# Mutating an antibody Fv against a HicB-like antitoxin

The target is a HicB-like antitoxin domain-containing protein from Methanomicrobiales, possibly one domain of it: MRYTVMIREDEEGGFLASCPDLPGCHSEGDTLEDAISNIKEAILCYLESLKKDNLPIPMPALFETIDIASV

The starting Fv, with heavy (H:) and light (L:) chains each numbered sequentially: VH: EVQLVESGGGVVQPGGSLRLSCAASGFTFSIYGMHWVRQAPGKGLEWVSVIFAVGGNTYYADSVKGRFSISRDDSKNSLYLQMNSLRTEDTALYYCAKLDYLKAPDTGDYYWALDVWGQGTTVTVSS VL: QSVLTQPPSASGTPGQRVTISCSGSSSNIGSRPVNWYQQLPGTAPKLLIYSNNNRPSGVPDRFSGSKSGTSASLAISGLQSEDEADYYCAARHRGKPWVFGGGTKLTVL

Computed backbone of the complex, before any changes:
């Protein structure tokens, strides 16, 4: 199962990560590599929490990049 | 029941070495980051080290970098702290603590916390 | 030298409300959530508050937390003799290690 993550630079340095398919799932890291590892750990813990609470596992959405002409 | 039990503490001279262990039970050890936190006699809490579950990334407090090494063995549900070149200022009660990812009901966001701690193992570094 | 500053002590009488402050900076409390830990004498720390104001299961609702700017506060209402303990604030910094405040010794008079 594959989840898409969003990663942005933090305004005070480092990286912020979130998983759109898992509401409230976010993490961070000092480097891009750390942020990726940390959000993966967050996803695993999030999914285990859902299982313990007998809640459904959200299916990953399809994500697309849409080219928008300049205005 | 989630349990963490530390062992391996003792009395050692400066420059010596010790290896601490933390035996974990009652949870899926392999997916949680694990921490060491110490408390010198009569003092506050001082974070020492972390090993994350994914990728096995490690971080250390500046006071222990290059001297301490954190590791884990997921097949044994065990966390370790190898402590080399020990100094008198390393004298403390050493706790292992489990990182968890907890839902905040008011926002729906999840947040990291050290939610379960062991009772600690005592390290004394003296001549 | 703790990066998070707490008063070294606080006191109150049973039934009163006591607050414990925690001051930090924009790189910790100002941008990251604050946790609180209770350490009863001779015991391991226990998670008391996470994410500024959330209580884990089993923590009474007389414990509450707040955060404003670079400062956080723990409030204990209806103070009881068993609340006599050391209290620590903690915050993460960009996925880095936990930073603990210096601790506040609460005495119940």
């Amino acid at each position: 199962m594959r989840y898409t993550v969003m990663i942005r630079e933090d305004e005070e340095g480092g990286f912020l990560a979130s998983c759109p398919d898992l509401p409230g799932c976010h993490s961070e890291g000092d480097t891009l590599e750390d942020a990726i590892s940390n959000i993966k750990e967050a996803i695993l813990c999030y999914l285990e929490s859902l299982k313990k609470d007998n809640l459904p596992i959200p299916m990953p959405a399809l994500f697309e990049t849409i080219d928008i002409a300049s205005v | 029941e989630v349990q963490l039990v530390e062992s391996g503490g003792g009395v050692v001279q400066p420059g010596g070495s010790l290896r601490l262990s933390c035996a974990a039970s009652g949870f899926t050890f392999s997916i949680y980051g694990m921490h060491w936190v110490r408390q010198a006699p009569g003092k506050g809490l001082e974070w020492v080290s972390v090993i994350f579950a994914v990728g096995g990334n490690t971080y250390y407090a500046d006071s222990v970098k290059g001297r301490f090494s954190i590791s884990r063995d997921d097949s044994k549900n065990s966390l370790y702290l190898q402590m080399n070149s020990l100094r008198t200022e390393d004298t403390a009660l050493y706790y292992c603590a489990k990182l968890d990812y907890l839902k905040a009901p008011d926002t729906g966001d999840y947040y990291w916390a050290l939610d379960v701690w062991g009772q600690g193992t005592t390290v004394t570094v003296s001549s | 030298q703790s990066v998070l500053t707490q008063p070294p002590s606080a006191s109150g009488t049973p039934g009163q409300r006591v607050t414990i402050s925690c001051s930090g900076s924009s790189s910790n409390i100002g941008s990251r959530p604050v946790n609180w830990y209770q350490q009863l004498p001779g015991t391991a720390p226990k998670l008391l508050i996470y994410s500024n104001n959330n209580r884990p299961s089993g923590v009474p609702d007389r414990f509450s937390g707040s955060k404003s700017g670079t400062s956080a506060s723990l409030a204990i209402s209806g103070l009881q003799s068993e609340d006599e303990a050391d209290y620590y604030c903690a915050a993460r910094h960009r996925g880095k290690p936990w930073v603990f405040g210096g601790g506040t010794k609460l005495t119940v008079l």

Every complex here is a computed model, and every binding outcome is a prediction rather than a measurement.

## H:asparagine 57 to arginine and L:glycine 95 to arginine

H:Asn57, in CDR-H2, hydrogen-bonds to target Asp34, while the backbone of L:Gly95, in CDR-L3, bonds to Glu28 (unprefixed residues are the target's). With arginine at both positions, predicted affinity is higher, and this mutant becomes the working design.

H:Arg57 lies against Ser37, hydrogen-bonds to Asn38 and forms a salt bridge with Glu41. L:Arg95 pairs with Asp30 and bonds to the Glu12 backbone. Positive charge probably suits this acidic surface, though neither mutation can be credited alone.

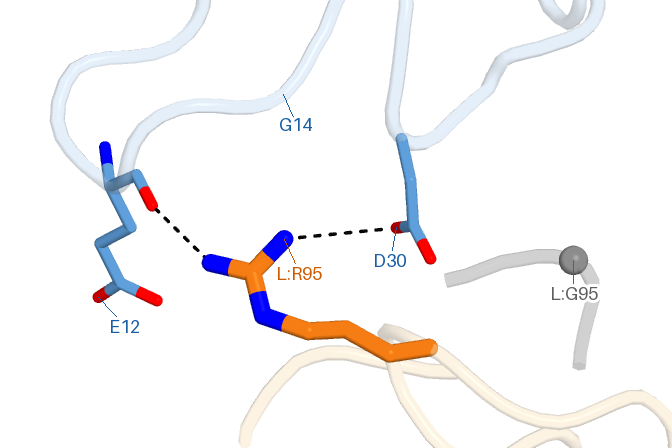
L:glycine 95 to arginine near Glu12, Gly14 and Asp30, with the old binder overlaid on the new pose (old side chain gray, new orange, target blue). In every panel, a dashed line is a polar contact in that particular model; the text counts only contacts that most of the models share.

## H:valine 54 to glutamine and H:aspartate 109 to asparagine

H:Val54 rests on the helical residues Ser37, Lys40 and Glu41, also bonding to Glu41 through its backbone. H:Asp109, in CDR-H3, touches His26. The mutant scores below the working design.

H:Asn109 keeps its His26 contact, but H:Gln54 shifts to Lys40 and Leu44, and both it and H:Ala53 lose backbone bonds to Glu41. Compact valine may seat this loop better.

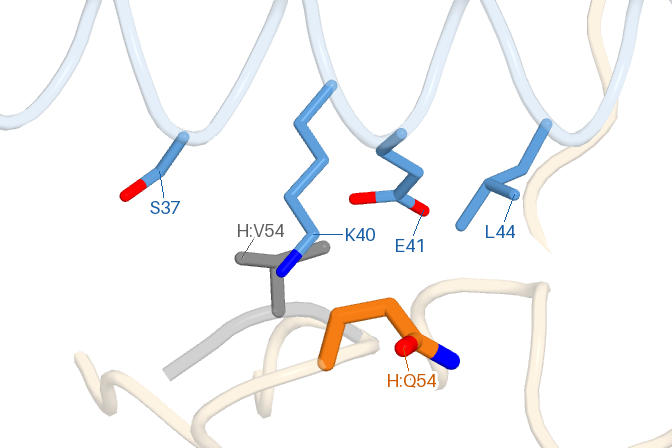
H:valine 54 to glutamine beside Ser37, Lys40, Glu41 and Leu44.

## H:tyrosine 110 to isoleucine and H:tyrosine 111 to glutamine

In CDR-H3, H:Tyr110 packs against Gly24 and Tyr46, and its backbone hydrogen-bonds to Gly24 and His26. H:Tyr111 only grazes His26. Replacing both is predicted to impair binding severely.

The mutant cannot be placed reliably on the target, so its contacts are unknown. Removing two neighboring rings may deprive the loop of support.

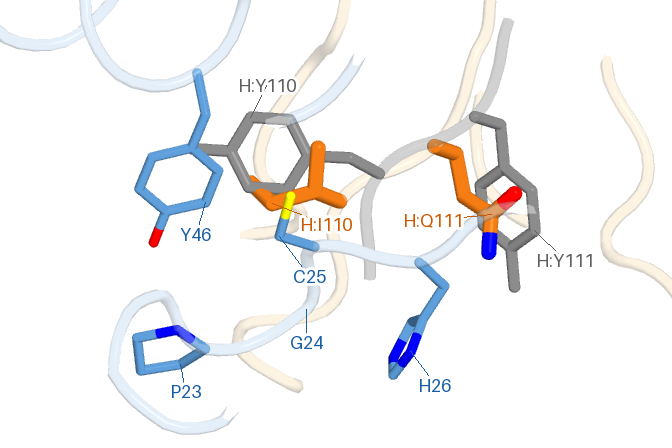
H:tyrosine 110 to isoleucine and H:tyrosine 111 to glutamine, with Gly24, His26 and Tyr46.

## H:glycine 108 to tyrosine and L:arginine 94 to serine

H:Gly108 brushes the target loop at Pro23 and Gly24, and L:Arg94 forms a salt bridge with Asp10. The predicted effect is strongly negative.

No trustworthy binding pose emerges. Serine cannot supply arginine's charge, and tyrosine restricts a backbone that glycine leaves flexible; either could be responsible.

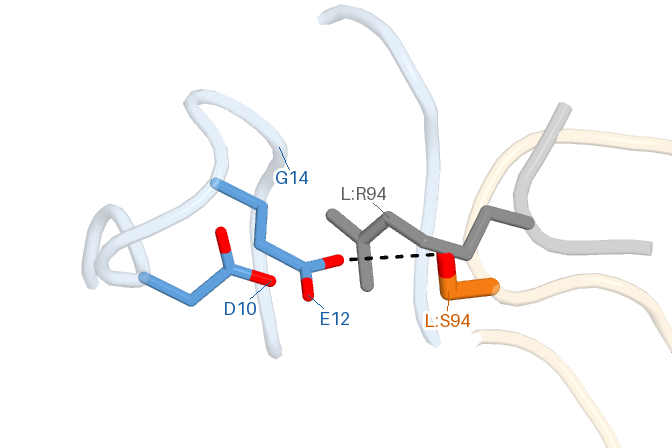
L:arginine 94 to serine, with Asp10, Glu12 and Gly14.

## H:arginine 57 to leucine

H:Arg57 engages Ser37, Asn38 and Glu41 along the helix. With leucine here, predicted affinity is much lower.

H:Leu57 merely leans on Asp34, offering a hydrocarbon to a carboxylate. Since this is the only mutation, it suggests that the acidic patch prefers a charged, hydrogen-bonding partner.

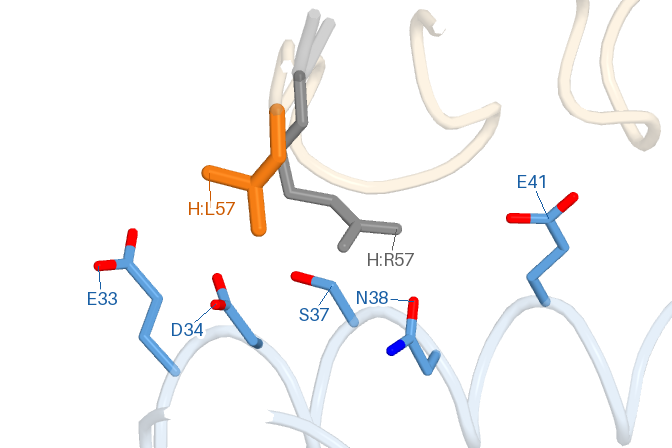
H:arginine 57 to leucine among Glu33, Asp34, Ser37, Asn38 and Glu41.

## H:phenylalanine 52 to asparagine and L:arginine 92 to asparagine

H:Phe52 sits against Glu41, whereas L:Arg92 has no consistent target contact. The pair is expected to help, and both mutations enter the working design.

H:Asn52 lightly touches Asn38 and Glu41, and L:Asn92 still has no steady partner. H:Trp112 regains a hydrogen bond to Ser27, while H:Arg57 lets go of Ser37, Asn38 and Glu41. Removing the ring may let nearby side chains rearrange, but the contacts do not clearly explain the gain or assign it to either mutation.

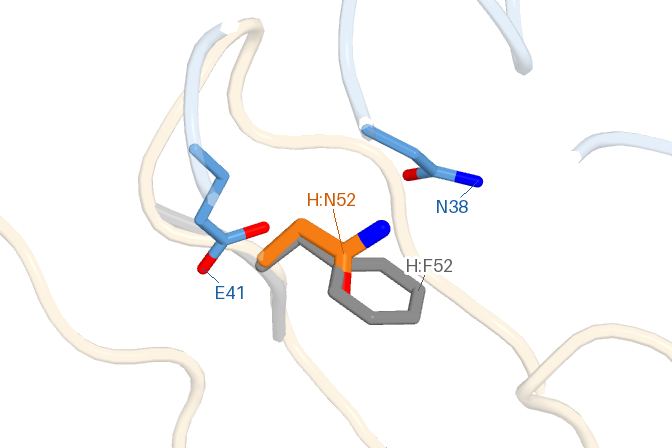
H:phenylalanine 52 to asparagine beside Asn38 and Glu41.

## H:tyrosine 110 to methionine and L:arginine 95 to isoleucine

H:Tyr110 still engages Gly24, His26 and Tyr46. L:Arg95 now hydrogen-bonds to Asn38 and forms a salt bridge with Glu41. These mutations are expected to hurt.

H:Met110 preserves tyrosine's pattern of contacts, but L:Ile95 only rests against Asn38. The lost polar interactions are a plausible cause, although methionine may contribute.

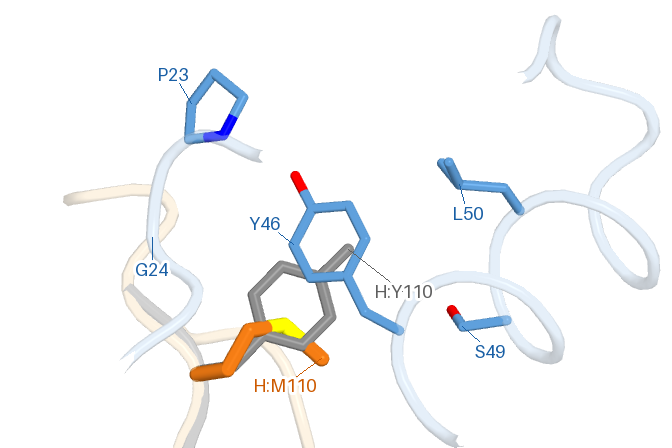
H:tyrosine 110 to methionine near Gly24, Tyr46 and Ser49.

## H:tyrosine 110 to leucine and L:arginine 95 to histidine

The same positions change: H:Tyr110, against Gly24 and Tyr46, and L:Arg95, bonded to Asn38 and Glu41. This mutant scores far below the working design.

Its placement is too uncertain to read contacts from. Histidine is shorter than arginine and mostly neutral, so it probably pairs poorly with Glu41, but leucine's share is unknown.

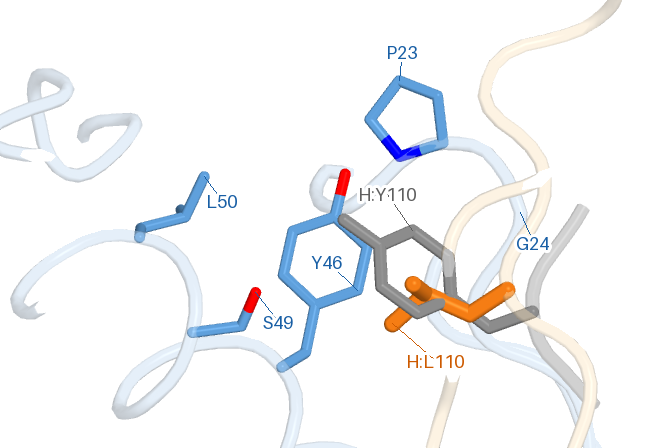
H:tyrosine 110 to leucine near Gly24, Tyr46 and Ser49.

## H:alanine 53 to leucine and L:arginine 94 to leucine

H:Ala53 meets Glu41 through packing and a backbone hydrogen bond. L:Arg94 now bridges to Asp10, Glu28 and Asp30 and bonds to the Gly13 backbone. Predicted affinity is far lower with the two leucines.

H:Leu53 reaches Leu44 but loses the backbone bond, and L:Leu94 only skims Glu28 and Asp30. Both appear to trade polar interactions for inadequate packing.

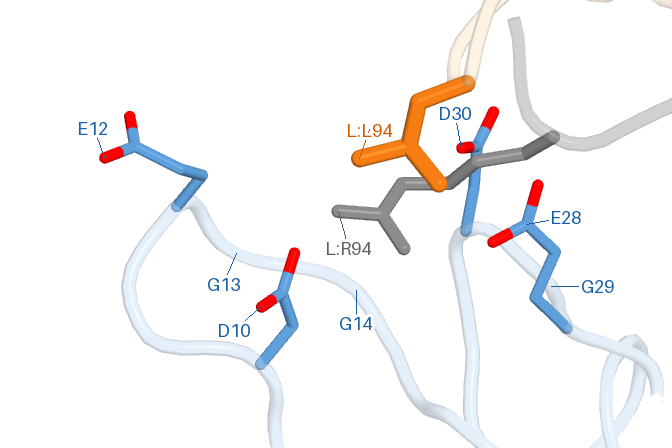
L:arginine 94 to leucine among Asp10, Gly13, Glu28 and Asp30.

## L:histidine 93 to isoleucine

L:His93, in CDR-L3, makes no lasting contact with the target. Isoleucine is predicted to improve binding and is carried forward.

L:Ile93 makes none either. Meanwhile, L:Arg94 loses its salt bridges to Asp10 and Glu28, and H:Trp112 leaves Cys45. The contacts do not explain this result; an indirect effect on loop shape is possible.

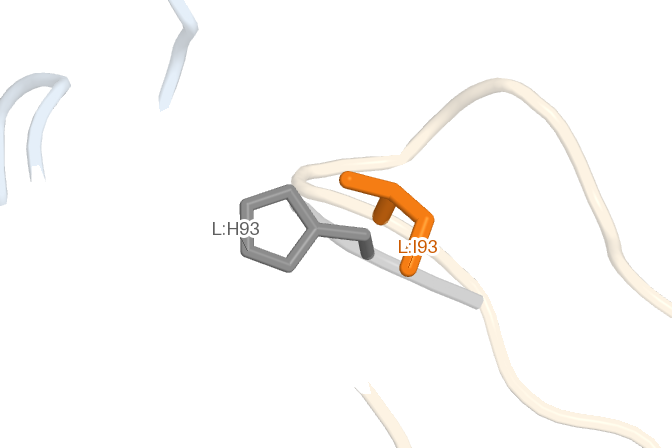
L:histidine 93 to isoleucine, with no target residue near enough to draw.

## H:tyrosine 111 to phenylalanine

H:Tyr111 rests on His26, and this mutation removes only its hydroxyl. Predicted affinity is essentially unchanged, so the working design keeps tyrosine.

H:Phe111 makes the same contact, suggesting that the ring is sufficient.

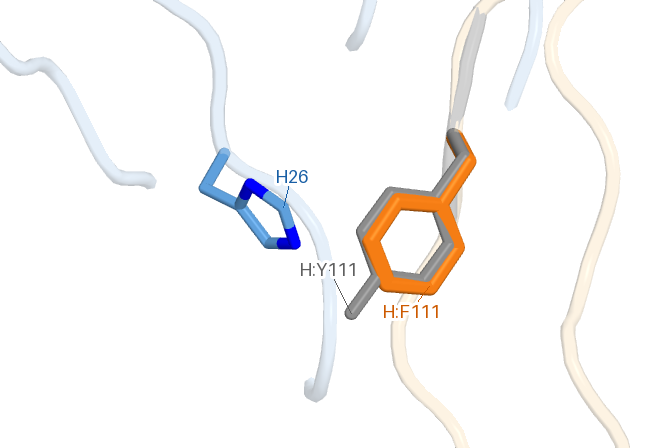
H:tyrosine 111 to phenylalanine beside His26.

## H:glycine 108 to leucine

H:Gly108 has only glancing contact with Pro23 and Gly24. Leucine is expected to hurt badly.

H:Leu108 touches them just as lightly, so direct contacts explain little. CDR-H3 may need a backbone conformation that favors glycine, which would also fit the earlier mutant carrying tyrosine here.

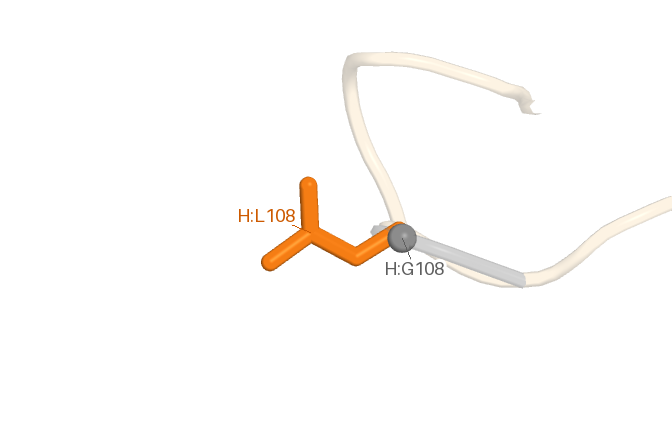
H:glycine 108 to leucine, with no target residue close enough to show.

## H:tyrosine 32 to aspartate and H:asparagine 52 to glutamine

H:Tyr32, in CDR-H1, covers Cys45, and H:Asn52 now sits against Glu41. The predicted effect is sharply negative.

H:Asp32 scarcely reaches Glu41 and Cys45, while H:Gln52 hydrogen-bonds to Asn38. H:Val54 loses its backbone bond to Glu41. Exchanging a ring for negative charge near a glutamate is probably costly, though the longer glutamine could also disturb CDR-H2.

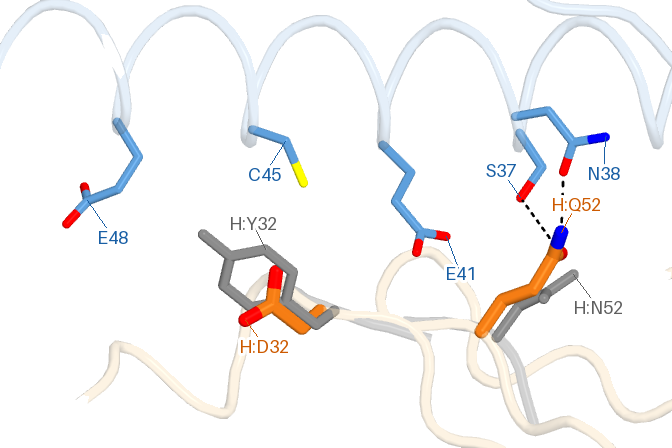
H:asparagine 52 to glutamine and H:tyrosine 32 to aspartate, with Asn38, Glu41 and Cys45.

## H:valine 54 to alanine and H:arginine 57 to asparagine

H:Val54 contacts Ser37, Lys40 and Glu41, and H:Arg57 now forms salt bridges with Glu33 and Asp34. Shortening both is predicted to impair binding greatly.

H:Ala54 has no stable contact, and H:Asn57 only brushes Asp34 and Ser37. Losing packing and charge pairing together likely loosens CDR-H2 from the helix.

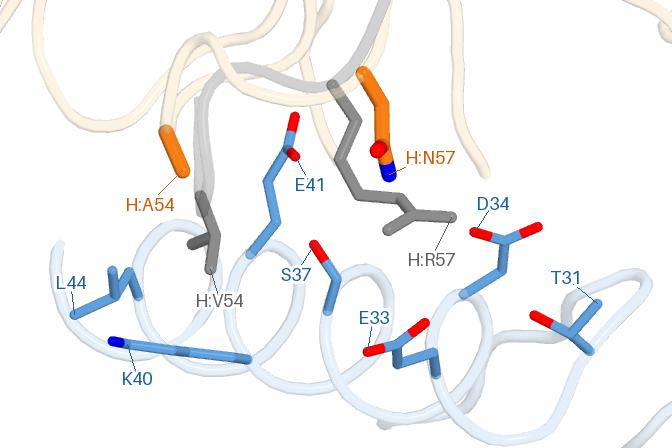
H:valine 54 to alanine and H:arginine 57 to asparagine, with Glu33, Asp34, Ser37 and Glu41.

## H:tyrosine 110 to threonine

H:Tyr110 combines backbone bonds to Gly24 and His26 with packing against Gly24 and Tyr46. The threonine mutant scores below the working design.

H:Thr110 keeps both bonds and adds another to the Gly24 backbone, but the packing disappears. The extra bond apparently cannot replace the ring's broad surface.

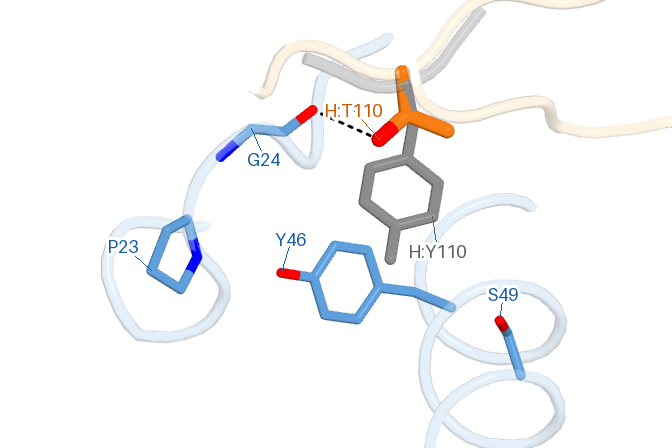
H:tyrosine 110 to threonine near Pro23, Gly24 and Tyr46.

## H:alanine 53 to tryptophan and H:tyrosine 59 to phenylalanine

H:Ala53 tucks against Glu41 and bonds to it, while H:Tyr59 hydrogen-bonds to Asp34. Predicted affinity is much lower for this pair.

H:Trp53 spreads across Lys40, Glu41 and Leu44 and bonds to the Ser37 backbone, yet it and H:Val54 lose their backbone bonds to Glu41. H:Val54 also leaves Ser37 and Lys40, suggesting that tryptophan crowds out its neighbor. H:Phe59 cannot make the Asp34 bond, which may add to the cost.

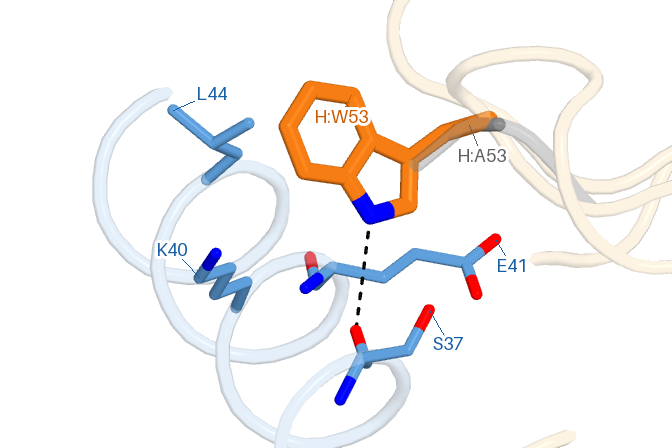
H:alanine 53 to tryptophan beside Ser37, Lys40, Glu41 and Leu44.

## H:asparagine 52 to alanine and H:tyrosine 101 to glutamate

H:Asn52 touches Glu41. H:Tyr101, in CDR-H3, nestles among Cys25, Ala42, Cys45 and Tyr46 and hydrogen-bonds to the His26 backbone. The mutant scores far below the working design.

Modeling yields no dependable pose. Glutamate probably suits that largely nonpolar pocket poorly, though alanine's effect cannot be separated out.

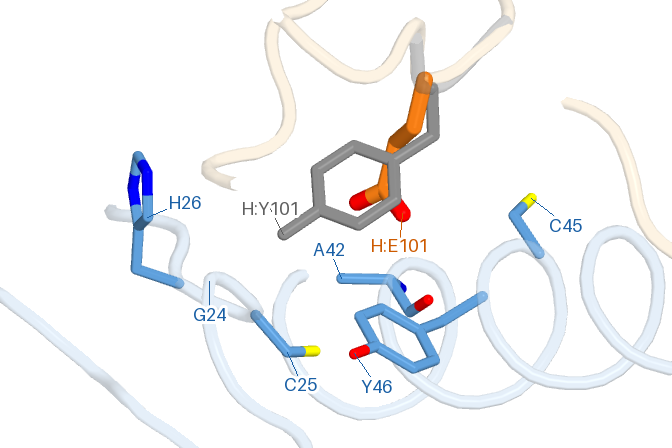
H:tyrosine 101 to glutamate, overlaid on the earlier design's pose, with Cys25, His26, Ala42, Cys45 and Tyr46.

## H:tyrosine 110 to asparagine

H:Tyr110 lies against Gly24 and Tyr46, its backbone bonded to Gly24 and His26. The predicted effect of asparagine is negative.

H:Asn110 bonds to the Gly24 and His26 backbones and touches Cys25, but no longer reaches Tyr46. As with threonine, a small polar side chain seems unable to make up for the lost packing.

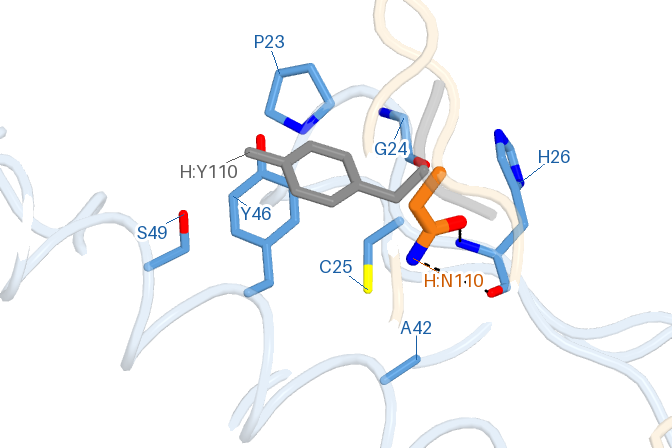
H:tyrosine 110 to asparagine among Gly24, Cys25, His26 and Tyr46.

## The final design and what the target wants

The best design overall is the working design that took up L:Ile93: VH: EVQLVESGGGVVQPGGSLRLSCAASGFTFSIYGMHWVRQAPGKGLEWVSVINAVGGRTYYADSVKGRFSISRDDSKNSLYLQMNSLRTEDTALYYCAKLDYLKAPDTGDYYWALDVWGQGTTVTVSS VL: QSVLTQPPSASGTPGQRVTISCSGSSSNIGSRPVNWYQQLPGTAPKLLIYSNNNRPSGVPDRFSGSKSGTSASLAISGLQSEDEADYYCAANIRRKPWVFGGGTKLTVL

It also carries H:Asn52, H:Arg57, L:Asn92 and L:Arg95. Its predicted affinity is far higher than that of the starting Fv, and its interface is modeled with confidence.

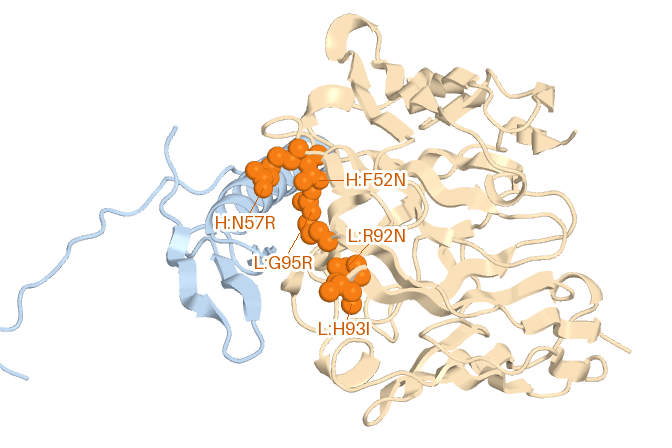
The final complex, with the target pale blue, the binder pale orange and the mutated side chains as orange spheres.

The predictions favor positive charge facing the target's acids: H:Arg57 at Glu33 and Asp34, L:Arg94 at Asp30, and L:Arg95 at Glu41. They also favor aromatic packing around Cys45 and Tyr46. That evidence is clearest for H:Tyr110, since H:Tyr32 and H:Tyr101, like the two light-chain arginines, change only in double mutants. Against His26, either tyrosine or phenylalanine serves at H:111.

Compact residues appear best at H:Asn52, H:Ala53 and H:Val54, where CDR-H2 closes around Glu41. H:Gly108 and L:Ile93 are preferred despite little or no target contact. The predictions argue against replacing the interface arginines with neutral residues, putting acids in place of the packing tyrosines, using small polar residues at H:110, or adding bulk at H:53 or H:108.